Target: 1,4-dihydroxy-2-naphthoyl-CoA hydrolase from Pirellulaceae (the sequence may be one domain of it).

Target sequence: MTNSSFPIVSDGSDEPSEPSFVTKRRVEFRDTDAAGIVHFSAFFPMMESAEHAFLRASGLSVMQEQESGGSLTWPRVAASCDYLSAARFEDVLQIALFVDHLGTKSVRYRFEFSRDGQPIAVGKLTAVCCHFLAGKLTSVVIPDSVREAISTPVRDS

Starting binder: GEEEEELEELLEELDELEEEIRSTDDAFDVFEDGFDVFLILVNGKLKLPEAARFWQAYQRYASDESTPDGRQARAQFLAAIAAMKAELRRQQ

Modelled complex:
């Protein structure tokens, strides 16, 4: 039992002040432009990787097969990133993931990128829980076990 | 047939979406219902020129929570919904 006051994600009125998951990523040459500064588009794959790591640490997967057939999946309905400072080749970025909102069928993640405590970027992803079967997507209520897992802070493994 | 059922389903969903936009402060309920409109279009066979306008307005509305004034984005989304409903009724 943690003594952390990780907030339980509310019905959308408050953003949590403590992350649900934290991971680190070194800026590689492929992430940068000719000046050695992280290209703006590189943050989106970093956000997706951090989300996937969070899900795995929580015992979930991005495409979670169902006994009844098909898979639960999380189509993205919105993504954005605000750039605050430059990050450079060889920087080690801390990526803090917050679950800003957990709705009936949807989730919104916020990703705070930092280096040595300096804010670098803030990203956001919104996704809807869907069942994918036979080439069709249907939105579904987030299953209780998935909701509990996403609501529970977890350490990077 | 299937296209008529899809048209009626889409009109019903658009009506529900309009009501929700006017009655709730929770943007995520709107995201979920707006995405259901997208799923009806993707899964079905209706061809609506207005779908692009709807999707652009939906994405703008979904992104605008970080600005001090979401009123313009909300009005544009309601206008896009109305345009789609008008086209659907014309196709009936």
């Amino acid at each position: 039992m943690t003594n952390s006051s990780f907030p339980i994600v509310s019905d959308g009125s408050d953003e949590p002040s403590e992350p649900s998951f934290v991971t680190k990523r070194r800026v590689e040459f492929r992430d940068t432009d000719a000046a050695g500064i992280v290209h703006f588009s590189a943050f989106f794959p970093m956000m997706e990787s951090a989300e996937h790591a969070f899900l795995r640490a929580s015992g979930l997967s991005v495409m979670q097969e169902q006994e009844s057939g098909g898979s639960l999946t999380w189509p993205r309905v919105a993504a954005s990133c605000d750039y605050l400072s430059a990050a450079r080749f060889e920087d080690v970025l801390q990526i803090a993931l917050f679950v800003d909102h957990l709705g009936t069928k949807s989730v919104r993640y916020r990703f705070e990128f930092s280096r040595d405590g300096q804010p670098i970027a803030v990203g956001k992803l919104t996704a809807v829980c869907c069942h994918f079967l036979a080439g069709k997507l249907t939105s579904v209520v987030i299953p209780d076990s998935v909701r509990e897992a996403i609501s529970t802070p977890v350490r990077d493994s | 047939g299937e296209e008529e059922e899809e048209l009626e389903e889409l009109l019903e969903e658009l009506d529900e979406l309009e009501e929700e936009i006017r009655s709730t402060d929770d943007a995520f309920d709107v995201f979920e219902d707006g995405f259901d409109v997208f799923l009806i279009l993707v899964n079905g066979k209706l061809k609506l020129p207005e779908a692009a306008r709807f999707w652009q307005a939906y994405q703008r509305y979904a992104s605008d929570e970080s600005t001090p004034d979401g009123r313009q984005a909300r009005a544009q989304f309601l206008a896009a919904i109305a345009a789609m409903k008008a086209e659907l009724r014309r196709q009936q």

Every structure and every effect described here was computed from modelled interfaces; nothing was measured by experiment.

## Step 1: E32L, D36H, N43F, Q59W

Together, these four swaps sharply decreased predicted affinity, so the starting design remained the best design so far. Three sit on binder helix 2. There E32 hydrogen-bonded to S106 and to the backbone of T104, K105 and S106 on the target, D36 formed a salt bridge with K105 and a hydrogen bond to S139, and N43 held the backbone of L137. Q59, on helix 3, only grazed V77. The variant had no reliable modelled pose, so its new contacts are unknown. Removing two acids near the positively charged K105 may have contributed.

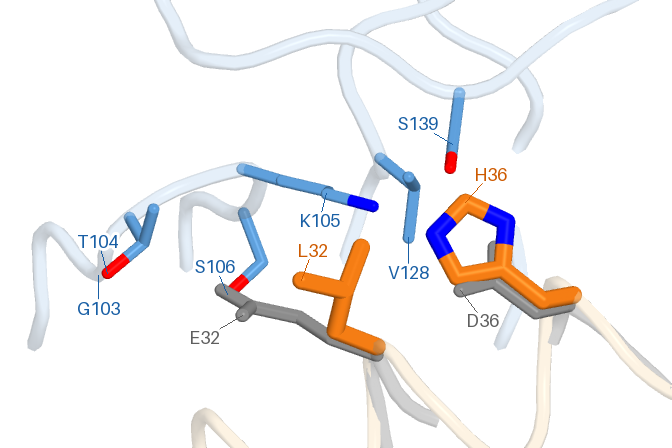
Swaps E32L and D36H, with the variant laid onto the earlier design's pose: old side chains gray, new ones orange, and target residues G103, T104, K105, S106, V128 and S139 blue. Here and below, any dashes link polar atoms that lie close in one sampled model; the discussion ignores those that don't recur across predictions.

## Step 2: S23T, F28W, S63Q, E65I

This set is predicted to improve binding, and all four swaps were carried forward. On helix 2, F28 lay against the target's H101 and R108; W28 kept both and added T126. In a loop, E65 gave up its salt bridge with R108, leaving I65 only a light contact there. Q63 made slight contact with A78, A79 and R108, where S63 had none, and position 23 touched nothing steadily in either form. Tryptophan's larger aromatic surface may have helped, but the four effects cannot be separated.

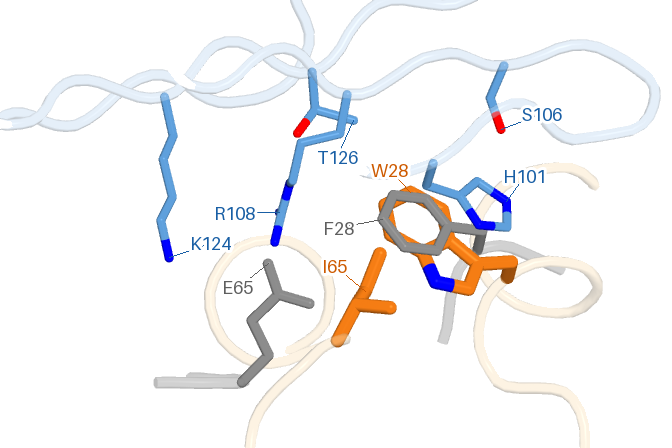
Swaps F28W and E65I beside target residues H101, S106, R108, K124 and T126.

## Step 3: F31Y, E32R

Predicted affinity decreased greatly with this pair on helix 2, and neither swap was kept. In the best design so far, F31 packed against V77, S106, T126 and V128 of the target, while E32 hydrogen-bonded along T104, K105 and S106. The variant's pose could not be modelled with confidence, so what Y31 and R32 would touch is unknown. A likely problem is charge: R32 would bring a positive group to the place where E32 had met the positive K105.

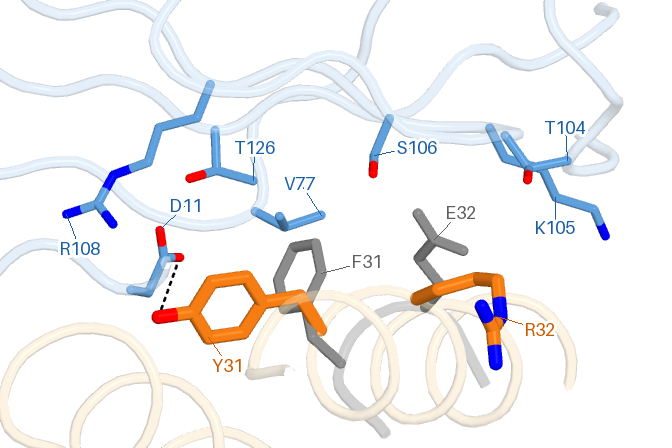
Swaps F31Y and E32R, with target residues D11, V77, T104, K105, S106, R108 and T126.

## Step 4: D36I, Q59L

The pair is predicted to impair binding, and the best design so far was left unchanged. D36 had a salt bridge with the target's K105 and a hydrogen bond to S139; I36 made only faint contact with either. On helix 3, Q59 hydrogen-bonded to the backbone of V77, and L59 replaced that bond with packing on the same residue. Isoleucine has no charge to offer K105, which may explain the loss, though Q59L could have shared in it.

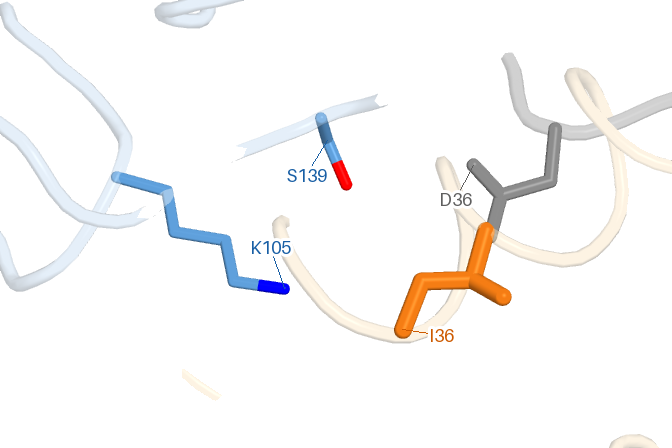
Swap D36I, with target residues K105 and S139.

## Step 5: Y61F, R74A

With these two swaps, on helices 3 and 4, predicted affinity increased, and both were carried forward. Neither Y61 nor R74 had a steady contact with the target. F61 and A74 both packed against its F6, and the unchanged I21 and V30 joined them there, while T24 gained contact with P7. Losing a hydroxyl and a charge probably made this patch of the binder a better match for the nonpolar ring of F6. The share due to each swap is unknown.

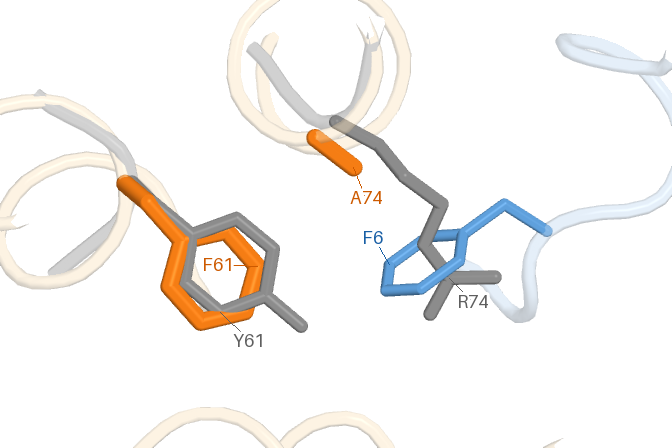
Swaps Y61F and R74A, with the old binder laid onto the new pose, beside target residue F6.

## Step 6: Y58F, A62E

Predicted affinity was essentially unchanged by this helix 3 pair, and the best design so far stood. F58 packed on the target's V77 just as Y58 had. E62 kept the backbone hydrogen bond to R108 and added a salt bridge with it, plus packing and a hydrogen bond at T126. Elsewhere, W28 lost T126, F35 lost P75 and R71 lost S4. The new charge pairing with R108 may have been offset by those losses.

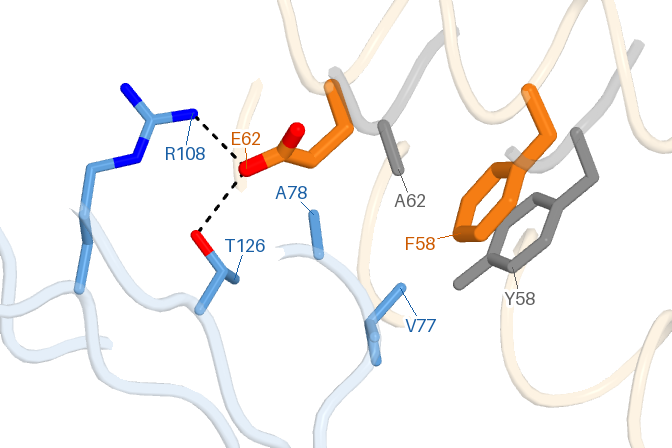
Swaps Y58F and A62E, with target residues V77, A78, R108 and T126.

## Step 7: W28Y, F31W, A62V, I65M

These four swaps are predicted to impair binding severely, and none was adopted. Y28 kept its packing on the target's H101 but lost W28's hydrogen bond to H101 and its contacts with R108 and T126. W31 reached R108 but gave up V77 and V128. V62 gained packing on V77 and T126, while M65 had only light contacts where I65 had packed on V9. Tyrosine's smaller aromatic surface may account for part of the lost contact at position 28; the set does not show which swap cost most.

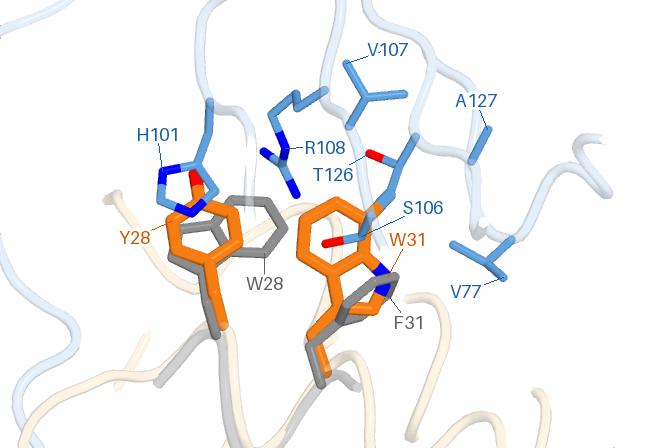
Swaps W28Y and F31W, with target residues V77, H101, S106, V107, R108, T126 and A127.

## Step 8: D26E, A62L

Predicted affinity decreased, and the best design so far was retained. The loop residue D26 had only brushed P7 on the target, and E26 had no steady contact. On helix 3, L62 packed on T126, but the backbone hydrogen bond from position 62 to R108 was gone. W28 also lost T126, F35 lost P75 and T24 lost P7. Leucine's extra bulk may have displaced neighboring contacts, though D26E was changed at the same time.

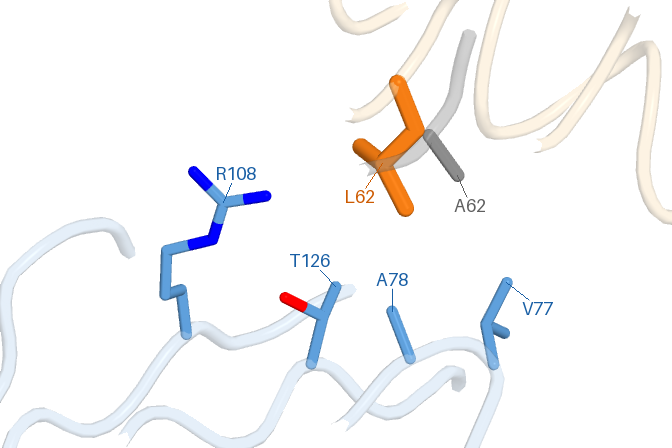
Swap A62L, with target residues V77, A78, R108 and T126.

## Step 9: E32L, Q59L, I65M, T67S

Taken together, these swaps left predicted affinity about level, and they were not carried forward. L32 lost E32's hydrogen bonds to T104, K105 and S106, but packed on the target's K105 and V128. L59 packed on V77. M65 lost I65's packing on V9, and S67 lost the light loop contacts of T67. W28 gained S106 and Q63 gained a bond to the backbone of A79, while A62 lost its backbone bond to R108. Nonpolar contact between L32 and V128 may have made up for some of the lost polar contacts.

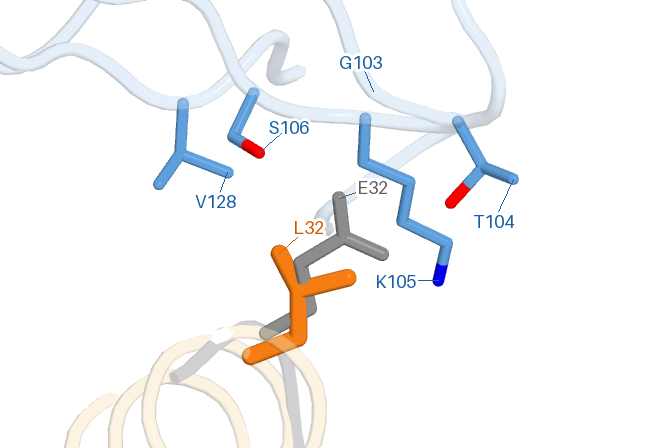
Swap E32L, with target residues G103, T104, K105, S106 and V128.

## Step 10: F35Y, L39K, Y58S, A75V

A large drop in predicted affinity followed these four swaps, and the best design so far was kept. On helix 2, F35 had packed on the target's P75, V77, V128 and C130, and L39 on L137, T138 and S139. Y58 had packed on V77, and A75 had scarcely met N3. No trustworthy pose was modelled for the variant. Placing a hydroxyl and a charge where two nonpolar side chains had packed is a plausible cause, but the swaps were not tested apart.

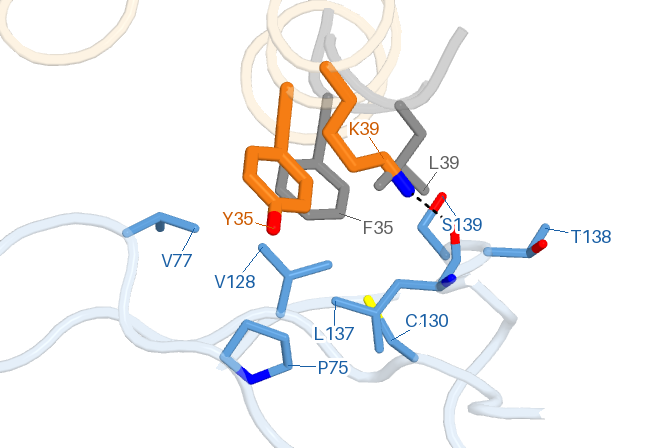
Swaps F35Y and L39K, with target residues P75, V77, V128, C130, L137, T138 and S139.

## Step 11: I21V, Y58L

This pair is predicted to improve binding, and both swaps were carried forward. V21, on helix 1, still packed on the target's F6. L58 lost Y58's contact with V77, yet W55 and Q59 now packed there, and Q63 gained a backbone hydrogen bond to R108. T24, V30 and S66 each lost a contact. The smaller, nonpolar leucine may have let its neighbors approach V77, although I21V was not separated from it.

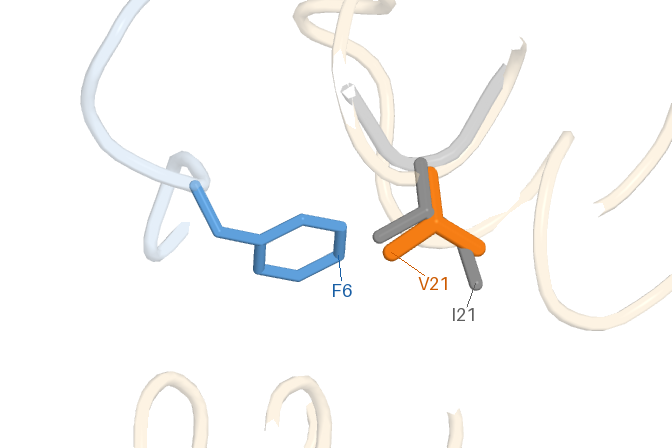
Swap I21V, beside target residue F6.

## Step 12: T24S, D25T

No real change in predicted affinity came from these two loop swaps, and the best design so far remained in place. T24 and D25 had each made only light contact with P7 on the target; S24 and T25 made similarly light contact with P7 and I8. Small polar side chains simply replaced others at the edge of the interface, which may be why so little changed.

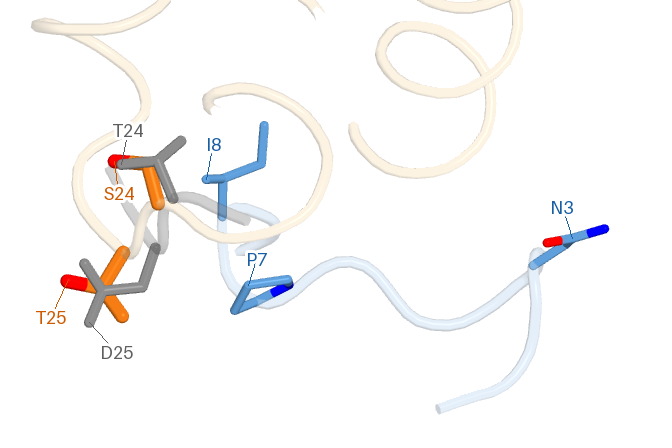
Swaps T24S and D25T, with target residues N3, P7 and I8.

## Step 13: R22Q, E32D, F35Y, L58Q

Predicted affinity fell steeply with this set, so it was not adopted. Q22 gained a backbone hydrogen bond to the target's S5. D32 kept its bonds to the K105 backbone and to S106, but lost the rest of E32's contacts with T104 and S106. Y35 kept V77 and V128 but lost P75 and C130. Position 58 had no steady contact before or after, yet W55 and Q59 lost V77, and Q63 lost R108. Aspartate's shorter side chain may explain the weaker hold at 32, but not necessarily the whole drop.

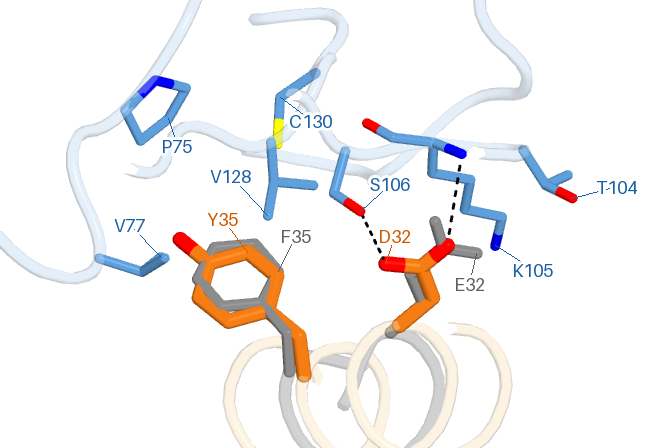
Swaps E32D and F35Y, with target residues P75, V77, T104, K105, S106, V128 and C130.

## Step 14: A27P, L39M, L58Y, A74S

These swaps are predicted to weaken binding greatly, and the best design so far was unchanged. P27 lightly touched the target's D11 instead of V9. M39 held L137 but lost T138 and S139, while F35 gained S139. Y58 regained V77 as Q59 lost it, and the backbone bonds of Q63 and I65 to R108 disappeared. S74 no longer packed on F6, perhaps because its hydroxyl suits that nonpolar ring less well than alanine. The contacts do not show which swap mattered most.

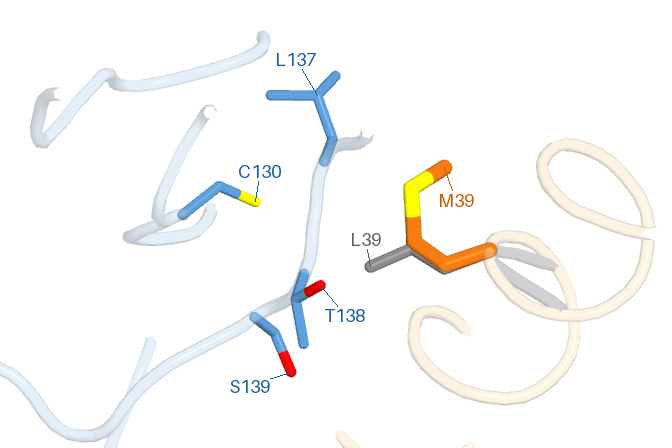
Swap L39M, with target residues C130, L137, T138 and S139.

## Step 15: D25F, L39N

Predicted affinity decreased with this pair, and neither swap was kept. F25 made only light contacts with P7, I8 and V9 of the target. N39 packed on T138 and hydrogen-bonded to S139, but lost L137; N43 also lost its bond to the L137 backbone, while F35 gained S139. Asparagine's polar side chain probably suits L137 less well than leucine does, though D25F may also have contributed.

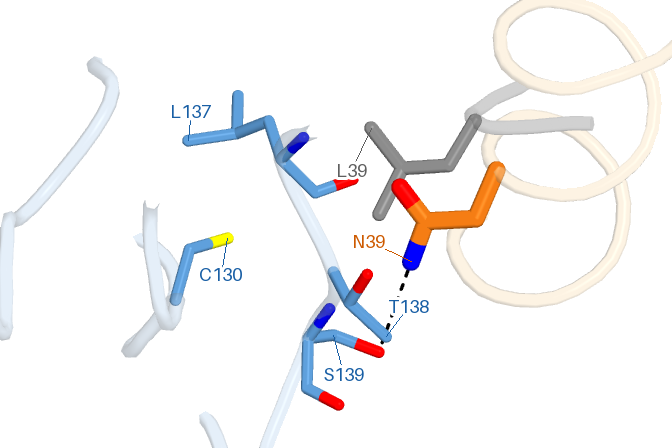
Swap L39N, with target residues C130, L137, T138 and S139.

## The best design overall

The best design overall is the one reached at step 11, with predicted affinity far above the start. It carries I21V, S23T, F28W, Y58L, Y61F, S63Q, E65I and R74A.

Final binder: GEEEEELEELLEELDELEEEVRTTDDAWDVFEDGFDVFLILVNGKLKLPEAARFWQALQRFAQDISTPDGRQAAAQFLAAIAAMKAELRRQQ

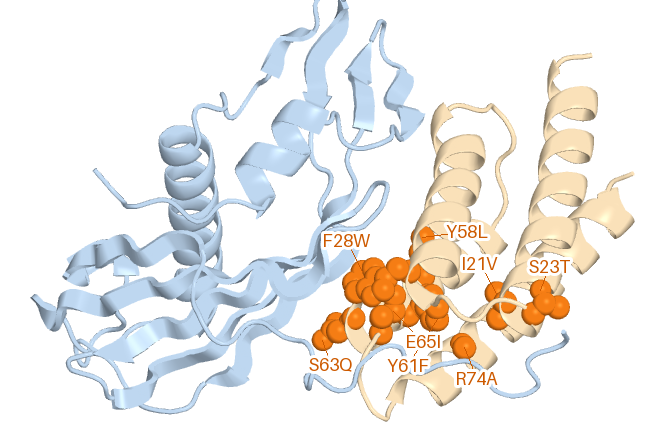
The whole final complex, with the target pale blue, the binder pale orange, and the side chains that differ from the start shown as orange spheres.

## What this target wants from a binder

The predictions favor a helix 2 that alternates nonpolar and polar contacts. W28 suits H101, R108 and T126, and phenylalanine suits positions 31 and 35, which face V77, V128 and nearby residues. Every set that changed F31, or put tyrosine at 35, did much worse. L39 is best left as leucine against L137, T138 and S139: sets with lysine, methionine or asparagine there all lost ground.

Near K105, the predictions favor an acid at 36; both sets that removed it did worse. Glutamate also looks sound at 32, although one set with leucine there held level. Arginine at 32 is best avoided. N43 is worth keeping for its bond to the L137 backbone, though its only swap was tested among others.

Around F6, small or aromatic nonpolar side chains look best: V21, F61 and A74. At 58, leucine came with a gain and phenylalanine made no clear difference, while sets with serine, glutamine or a return to tyrosine fell sharply. At 62, alanine remains the safest choice, since the sets with valine or leucine lost affinity and the one with glutamate gained none. Small polar swaps at 24 and 25 appear tolerated. Because nearly all these swaps were tested in groups, each preference is a guide, not an isolated effect.